Antibody substitutions against an ASCH domain-containing protein

A tryptophan on a beta strand was the landmark of this site on the ASCH domain-containing protein from the Microgenomates group. An antibody Fv met that ring with its VL chain, while VH covered the target's N-terminal segment and a nearby loop. All structures, and all gains, losses and ties in binding, were computed rather than measured.

Target sequence: MDKQSNVIGFAPNLVPLIKKGTKTLTYRVGDKYGYLKVGDKILFKNSENNKVVGELEITETNWTTFKDLPIDRQGHEIYPSKQAQKDTFKKYYKQDIKDNEPILVLGFKLLTLQKGN

Starting Fv: VH: DVQLQESGPSLVKPSQTLSLTCSVTGDSISDWYWSWIRKFPGNRLEYMGYVLSNGNSYYNPSLKSRISITRDTSKNQYYLDLNSVTTEDTATYYCANVNLRYWGQGTLVTVSA VL: DIVLTQSPATLSVTPGNSVSLSCRASQSIKFPLHWYQQKSHESPRLLIKFASQLLSGIPSRFSGSGSGTDFTLSINSVETEDFGMYFCQQAYQQPYTFGGGTKLEIK

Computed backbone of the complex, before any changes:
Amino acid sequence: MDKQSNVIGFAPNLVPLIKKGTKTLTYRVGDKYGYLKVGDKILFKNSENNKVVGELEITETNWTTFKDLPIDRQGHEIYPSKQAQKDTFKKYYKQDIKDNEPILVLGFKLLTLQKGN
Amino acid sequence: DVQLQESGPSLVKPSQTLSLTCSVTGDSISDWYWSWIRKFPGNRLEYMGYVLSNGNSYYNPSLKSRISITRDTSKNQYYLDLNSVTTEDTATYYCANVNLRYWGQGTLVTVSA
Amino acid sequence: DIVLTQSPATLSVTPGNSVSLSCRASQSIKFPLHWYQQKSHESPRLLIKFASQLLSGIPSRFSGSGSGTDFTLSINSVETEDFGMYFCQQAYQQPYTFGGGTKLEIK
């Protein structure tokens, strides 16, 4: 991954949770979003159809390891186990995820919705 | 393949504005976030800042009152303006993406009377 | 600002020997510590991200280690193409900062 992005994608089933305000965290591998700071704004999209849904404000940035990443933190969808979390990350990033893998924790809140949403 | 190339004057007089252009090929600048870095004599590197649409921007506090980074998507270019330069602004200036994976070749700007 | 102190400032080595370059941070940083090579008349080239993750296309004789405040770039069996400047850079906290560099030169 060699490119930063001005849009952040979410699976379609997560988009309603962001709109509702119950999903306020995302966990990311790599440096694609490492430039973000608290107060920054970023557009978010439905990753299936690539349509922009709205705009988020970043409320937290923190670096941790995969080992220390919780499976059940409020604001994030719950993983049934650490192995399930690892399997999900392997699927998304198409690589083995080591315990010491750097993970960016992004907190956010909804600022606006794109017209028609 | 993203490629970056700096252009602009090699000599600027003190108190003037240093203005540089970064021309980007191989992708649209609207899909990327872009920065300026400079290297002083003596090999000290300084991350100057970056600009994003919608208010996501950062200018190094050492330069905040003097620096402006802007872009023109129709020309696929972005720009550095550094106001009120002194001889201490003499450096090689690089454009790069915000994560410093892709760099231009650099351009030396000398500030001298 | 987070100060990165690189040592030694200059390192003279005969090709074939191995070297280690140090980067020390003025406060603990977690992971976004990156290493760049810059040869004469070239732009910096990213070698290692997150202290230890070697970029694709970089020779395996390069490796990185460390966490917190102490970070090391190692070059196993230095080759003549490796001579030049090496910089560490932190992307943990703005302003992002670079170390002062280590010049790797032929002995």

Numbering is sequential along each chain. Binder residues are labelled VH or VL, and unlabelled residues are the target's. Each mutant was made from, and compared with, the running best, initially the starting Fv.

VH N99H + VL Q53H+A91S replaced hydrogen-bond partners of the Asp31 backbone and Glu101, and an alanine grazing Gly34. The mutant was predicted to hold the target far more loosely. It could not be placed reliably, though disturbing both hydrogen bonds was a plausible cause.

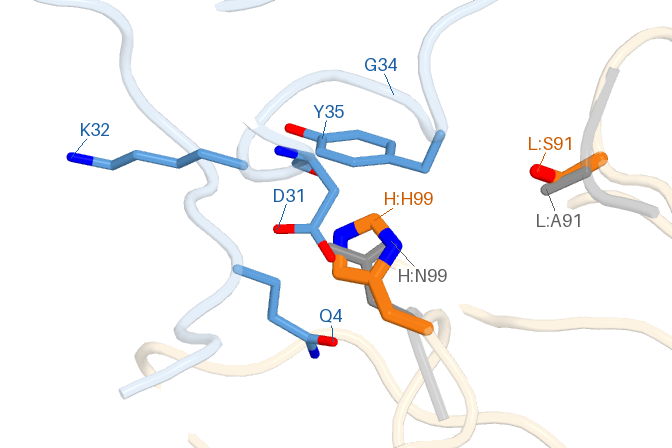
VH N99H and VL A91S, with old side chains gray, new ones orange, and target residues including Asp31 and Gly34 blue. Here and below, any dashes link polar atoms that lie close in one sampled model; a bond that most other predictions lack is treated as absent in the text.

VH D31R+Y33L + VL F50Y altered an aspartate brushing Gln4, a tyrosine lying against Gln4 to Asn6 and Tyr35, and a phenylalanine touching Gly30, Asp31, Trp63 and Pro102. Binding was expected to fall sharply. No dependable structure emerged; the lost ring or a positive charge near Lys3 may have hurt.

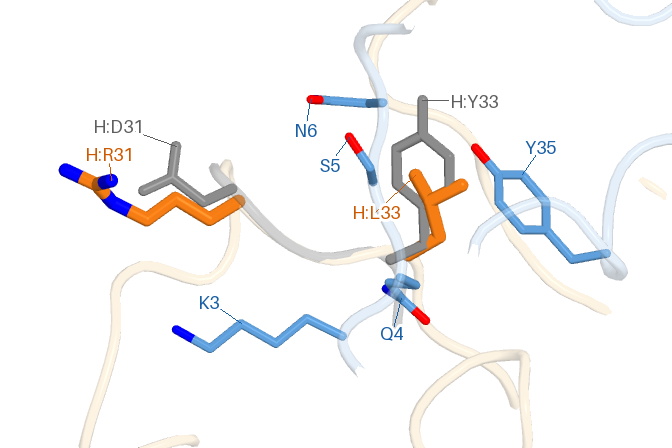
VH Y33L and D31R beside Lys3, Gln4 and Tyr35.

VH Y33H changed only that tyrosine against Gln4 to Asn6 and Tyr35. Our model estimated that it boosted binding, and it became the running best. Histidine kept the packing and traded a backbone hydrogen bond to Gln4 for a bond to Tyr35, while VH Asp31 gained a salt bridge to Lys3 and a backbone bond to Gln4. The smaller polar ring probably let the loop settle.

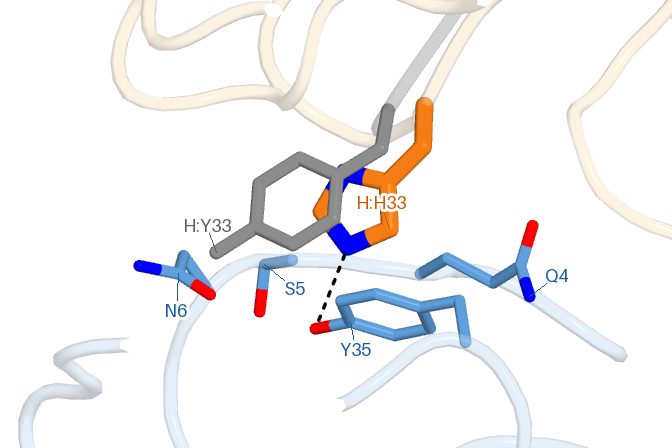
VH Y33H among Gln4, Ser5, Asn6 and Tyr35.

VH D27N + VL P32D+Y96E replaced a salt-bridge partner of Lys3, a proline against Trp63 and a tyrosine skimming Gly34 and Tyr35. The predicted effect on binding was strongly unfavorable. The pose was uncertain, but carboxylates likely suited these aromatic surroundings poorly.

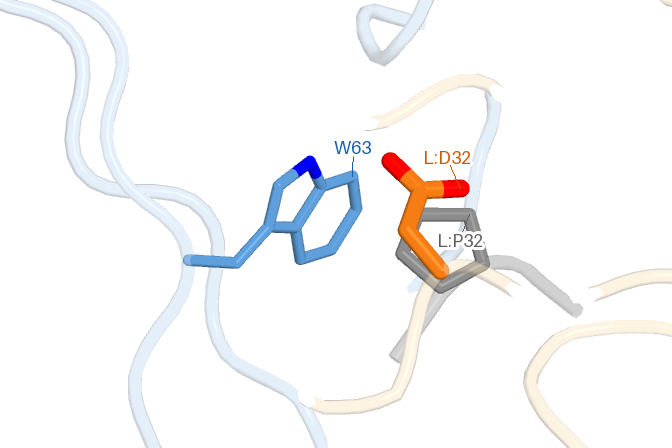
VL P32D next to Trp63.

VH D27H+S53T+N54L changed the same Lys3 partner and two residues contacting Asn6. Modelled recognition of the target was poorer. VH Thr53 bonded to Asn6 and VH Leu54 reached Ile42 and Leu43, but Lys3 lost its salt bridges to VH positions 27 and 31, which apparently outweighed the new packing.

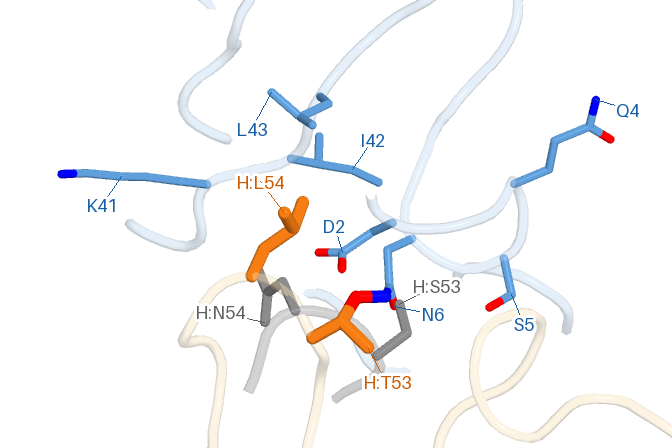
VH N54L and S53T with Asn6, Ile42 and Leu43.

VH Y50F+N54G + VL P32S altered a light contact with Tyr35 and packing against Asn6 and Trp63. The predicted hold on the target was much looser. No reliable pose was found; glycine and serine may have supplied too little surface and too much flexibility.

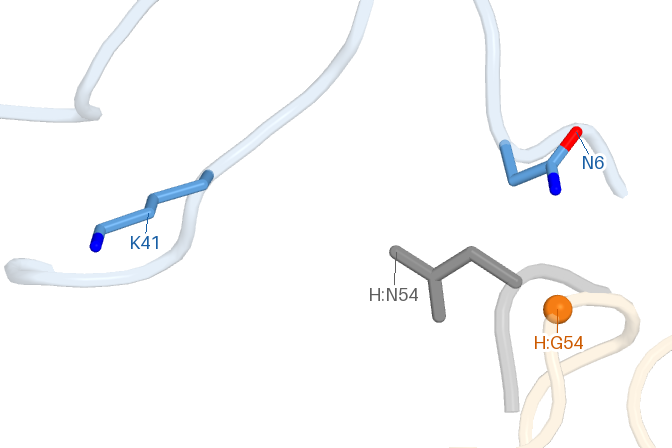
VH N54G near Asn6 and Lys41.

VH Y50L+N99D + VL F31L replaced the tyrosine brushing Tyr35, the asparagine bonded to Asp31 and a ring spanning Trp63 to Thr65 and Pro102. Binding was expected to decrease greatly. VH Leu50 made no lasting contact, VH Asp99 sat close to the like-charged Asp31, and VL Leu31 missed Trp63. Repulsion and lost aromatic packing probably both contributed.

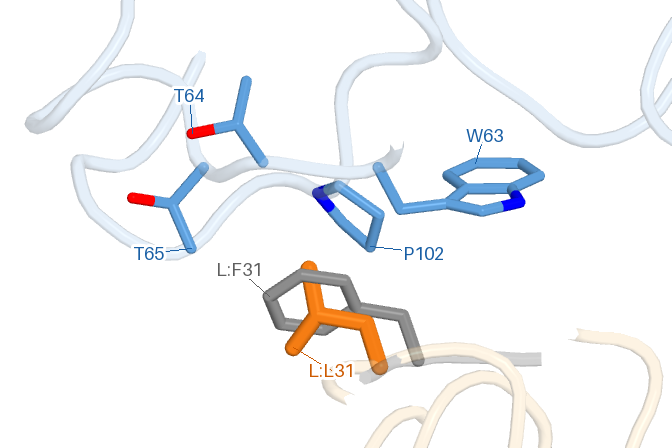
VL F31L with Trp63, Thr64, Thr65 and Pro102.

VH D27G + VL P32G+Q53I changed partners of Lys3, Trp63 and Glu101. The model estimated greatly diminished binding and offered no trustworthy pose. Glycine cannot form a salt bridge, nor isoleucine a side-chain hydrogen bond, which may explain part of the drop.

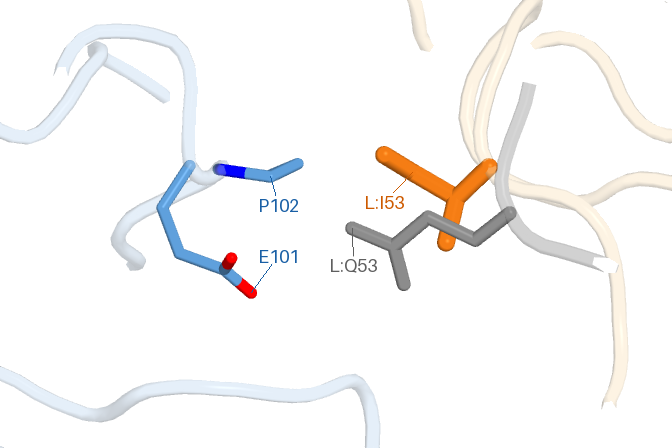
VL Q53I beside Glu101 and Pro102.

VH N99H + VL F31P+Q53I replaced the partners of Asp31 and Glu101 and the ring along the Trp63 strand. The computed effect was highly unfavorable. VH His99 bonded to Gln4 and VL Ile53 touched Pro102, but VL Pro31 retained only Trp63. Uncovering the strand, along with lost VH contacts at Lys3 to Ser5, was the likely cost.

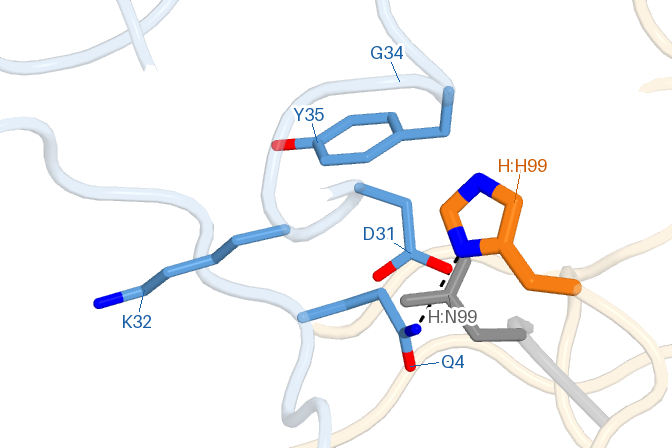
VH N99H with Gln4, Asp31 and Tyr35.

VH N54S+N99W + VL Y96L altered contacts with Asn6 and Asp31 and a faint one with Gly34 and Tyr35. Predicted recognition was far poorer. With no credible structure, crowding by the bulky tryptophan remained only a guess.

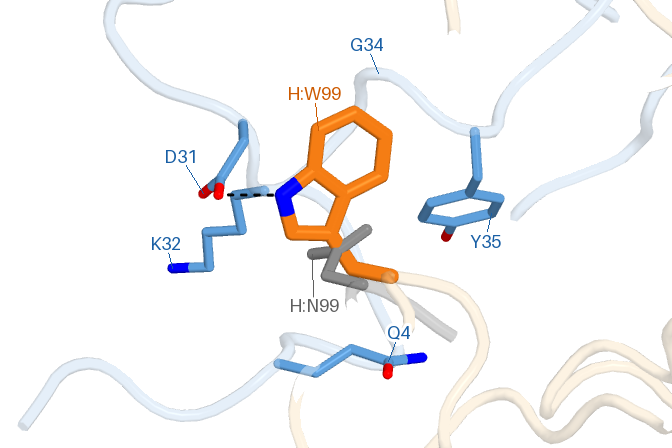
VH N99W near Gln4, Asp31 and Tyr35.

VH N54S + VL K30I+Y96S changed the same neighbors of Asn6 and Tyr35, plus a lysine that lay against Trp63 and bonded to its backbone. The mutant was predicted to grip far less tightly. Its placement was unresolved, but isoleucine could not have kept that bond, and the serines presumably packed less.

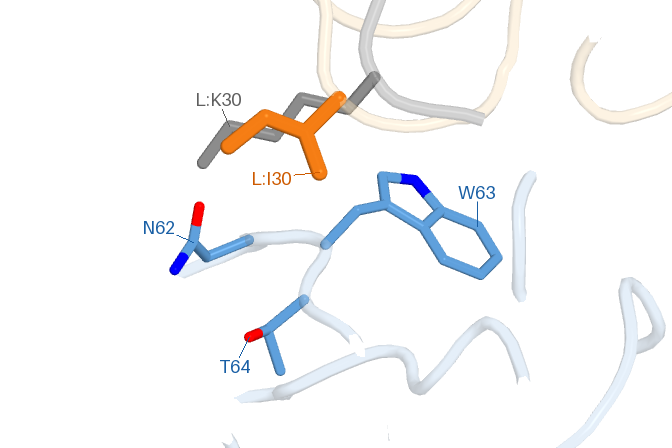
VL K30I alongside Asn62, Trp63 and Thr64.

VH S53F+Y58L + VL Y96P replaced a serine bonded to the Asn6 backbone, a tyrosine without stable contact and the tyrosine skimming Tyr35. Binding was expected to drop steeply. VH Leu58 reached Lys37, but VH Phe53 only grazed Asn6 and VL Pro96 left the interface. Losing the hold on Asn6 may have mattered.

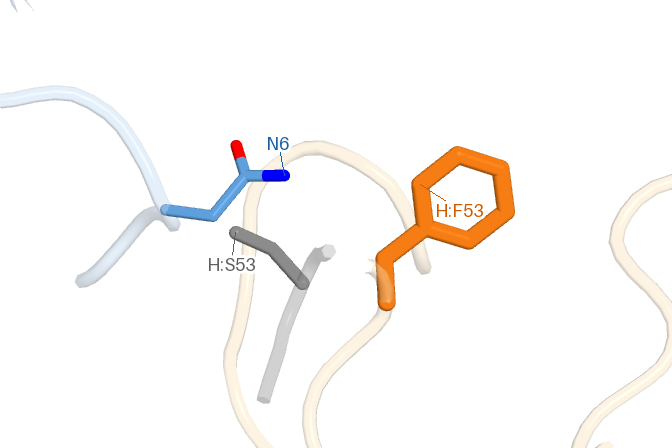
VH S53F near Asn6, with the old binder laid onto the new pose.

VL P32V+Q53F+Y96W changed the proline on Trp63, the glutamine bonded to Glu101 and the tyrosine skimming Gly34 and Tyr35. Our model estimated a large boost in binding, making this the running best. VL Val32 stayed on Trp63, VL Phe53 covered Asn100 to Pro102, and VL Trp96 settled against Tyr35. Contacts with Lys37 and Asn62 also appeared. Broader rings plausibly filled loosely packed spots, though no substitution was tested alone.

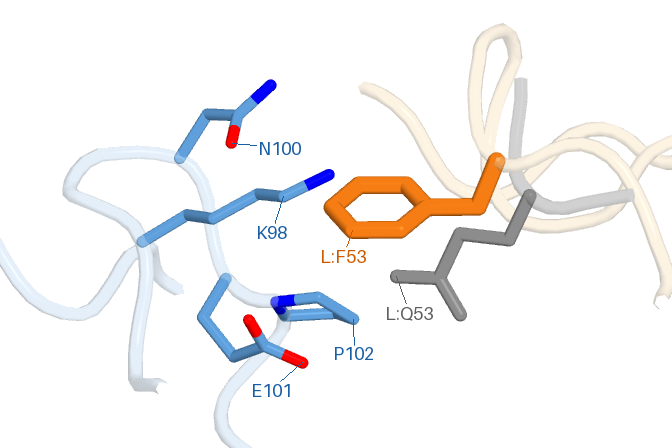
VL Q53F with Asn100, Glu101 and Pro102.

VH S53N replaced the serine bonded to the Asn6 backbone. Its predicted effect was about neutral, and it was not kept. Asparagine preserved the bond and added packing against Ser5, which seemed to be worth little.

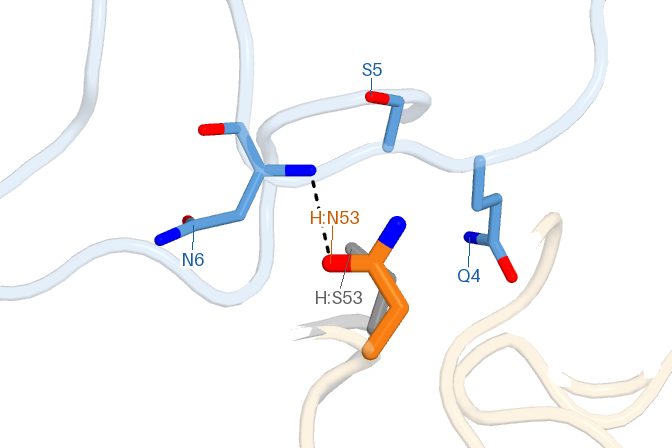
VH S53N beside Gln4, Ser5 and Asn6.

VH S53N+N54D+V98I repeated that substitution while changing an asparagine against Asn6 and a valine just reaching Gln4 and Tyr35. Modelled recognition was better, and all three joined the running best. VH Asn53 behaved as before, VH Asp54 hydrogen-bonded to Asn6, and VH Ile98 pressed against Tyr35, although some hydrogen bonds elsewhere were lost. Since VH S53N alone was neutral, the gain probably involved the stronger acceptor, the longer aliphatic side chain, or both.

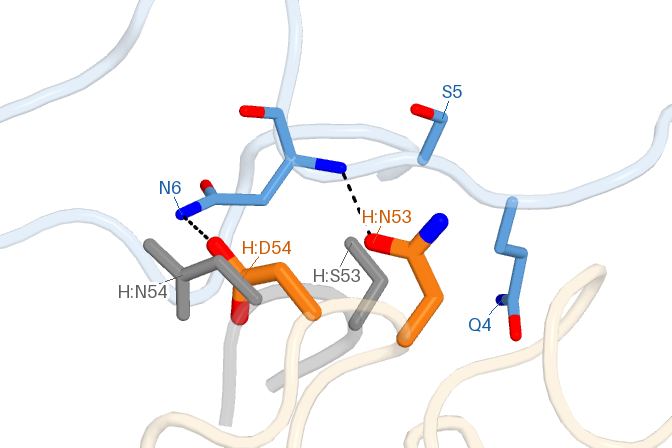
VH S53N and N54D along Gln4, Ser5 and Asn6.

VH D31T+N97W + VL F31W altered a salt-bridge partner of Lys3, an asparagine grazing Gln4 and the ring on the Trp63 strand. The predicted hold was far weaker. VL Trp31 kept the strand contacts, but VH Trp97 found no stable partner, VH Thr31 only brushed Gln4, and Lys3 lost its salt bridges. That pointed toward the VH substitutions.

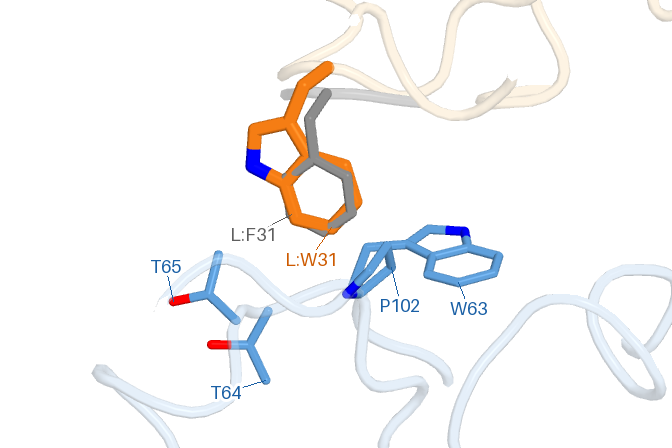
VL F31W with Trp63, Thr64, Thr65 and Pro102.

VH D54G + VL K30Q+F31N replaced the aspartate bonded to Asn6, the lysine bonded to Asn62 and Trp63, and that same ring. Binding was expected to decline sharply. VL Gln30 kept the hydrogen bonds without the packing, VL Asn31 scarcely reached Thr65, and VH Gly54 let go of Asn6. Polar bonds apparently could not make up for the lost surface.

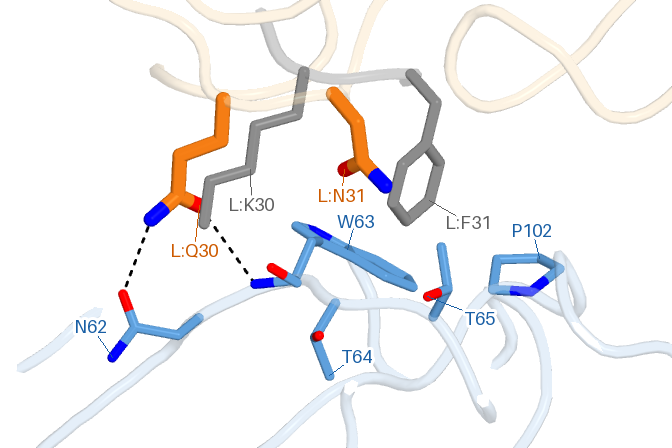
VL F31N and K30Q along Asn62 to Thr65 and Pro102.

VH W32E+I98L + VL F53R changed residues covering Met1, Asp2 and Gln4; Tyr35; and Asn100 to Pro102. The model estimated diminished binding. VH Leu98 still met Tyr35, but VH Glu32 made only glancing contacts, and VL Arg53 paired with Glu101 while approaching the positive Lys98. The new salt bridge probably did not repay that repulsion and the missing rings.

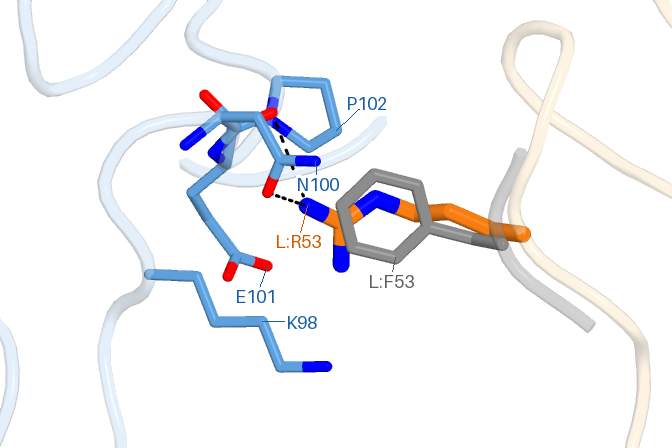
VL F53R near Lys98, Glu101 and Pro102.

The best design overall carried VH Y33H+S53N+N54D+V98I + VL P32V+Q53F+Y96W. It was predicted to bind far better than the starting Fv, with a confidently modelled interface.

Final Fv: VH: DVQLQESGPSLVKPSQTLSLTCSVTGDSISDWHWSWIRKFPGNRLEYMGYVLNDGNSYYNPSLKSRISITRDTSKNQYYLDLNSVTTEDTATYYCANINLRYWGQGTLVTVSA VL: DIVLTQSPATLSVTPGNSVSLSCRASQSIKFVLHWYQQKSHESPRLLIKFASFLLSGIPSRFSGSGSGTDFTLSINSVETEDFGMYFCQQAYQQPWTFGGGTKLEIK

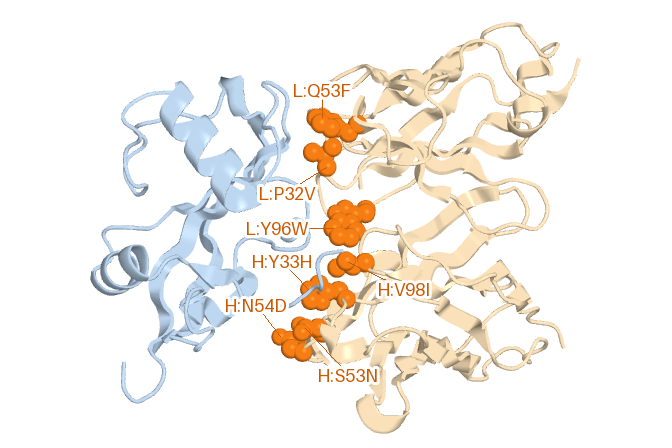
The final complex, with the target pale blue, the binder pale orange and substituted side chains as orange spheres.

The predictions favored aromatic cover for Trp63 and Pro102, from VL Phe31, Phe50, Phe53 and Tyr92, with VL Val32 alongside and VL Lys30 bonding to the strand. Around Tyr35 they favored a compact polar ring at VH 33 and hydrophobic bulk at VH 98 and VL 96. Polar sites were best matched by acids at VH 27 and 31 for Lys3, short hydrogen-bonding side chains at VH 53 and 54 for Asn6, and VL Lys49 for Asp31, while VH Trp32 covered the N-terminus. Most substitutions came in groups, so the cautions are inferences: the predictions disfavored removing the acids near Lys3, giving up the ring at VL 31, replacing VH Asn99, putting glycine at contact positions, and bringing like charges close to Asp31 or Lys98.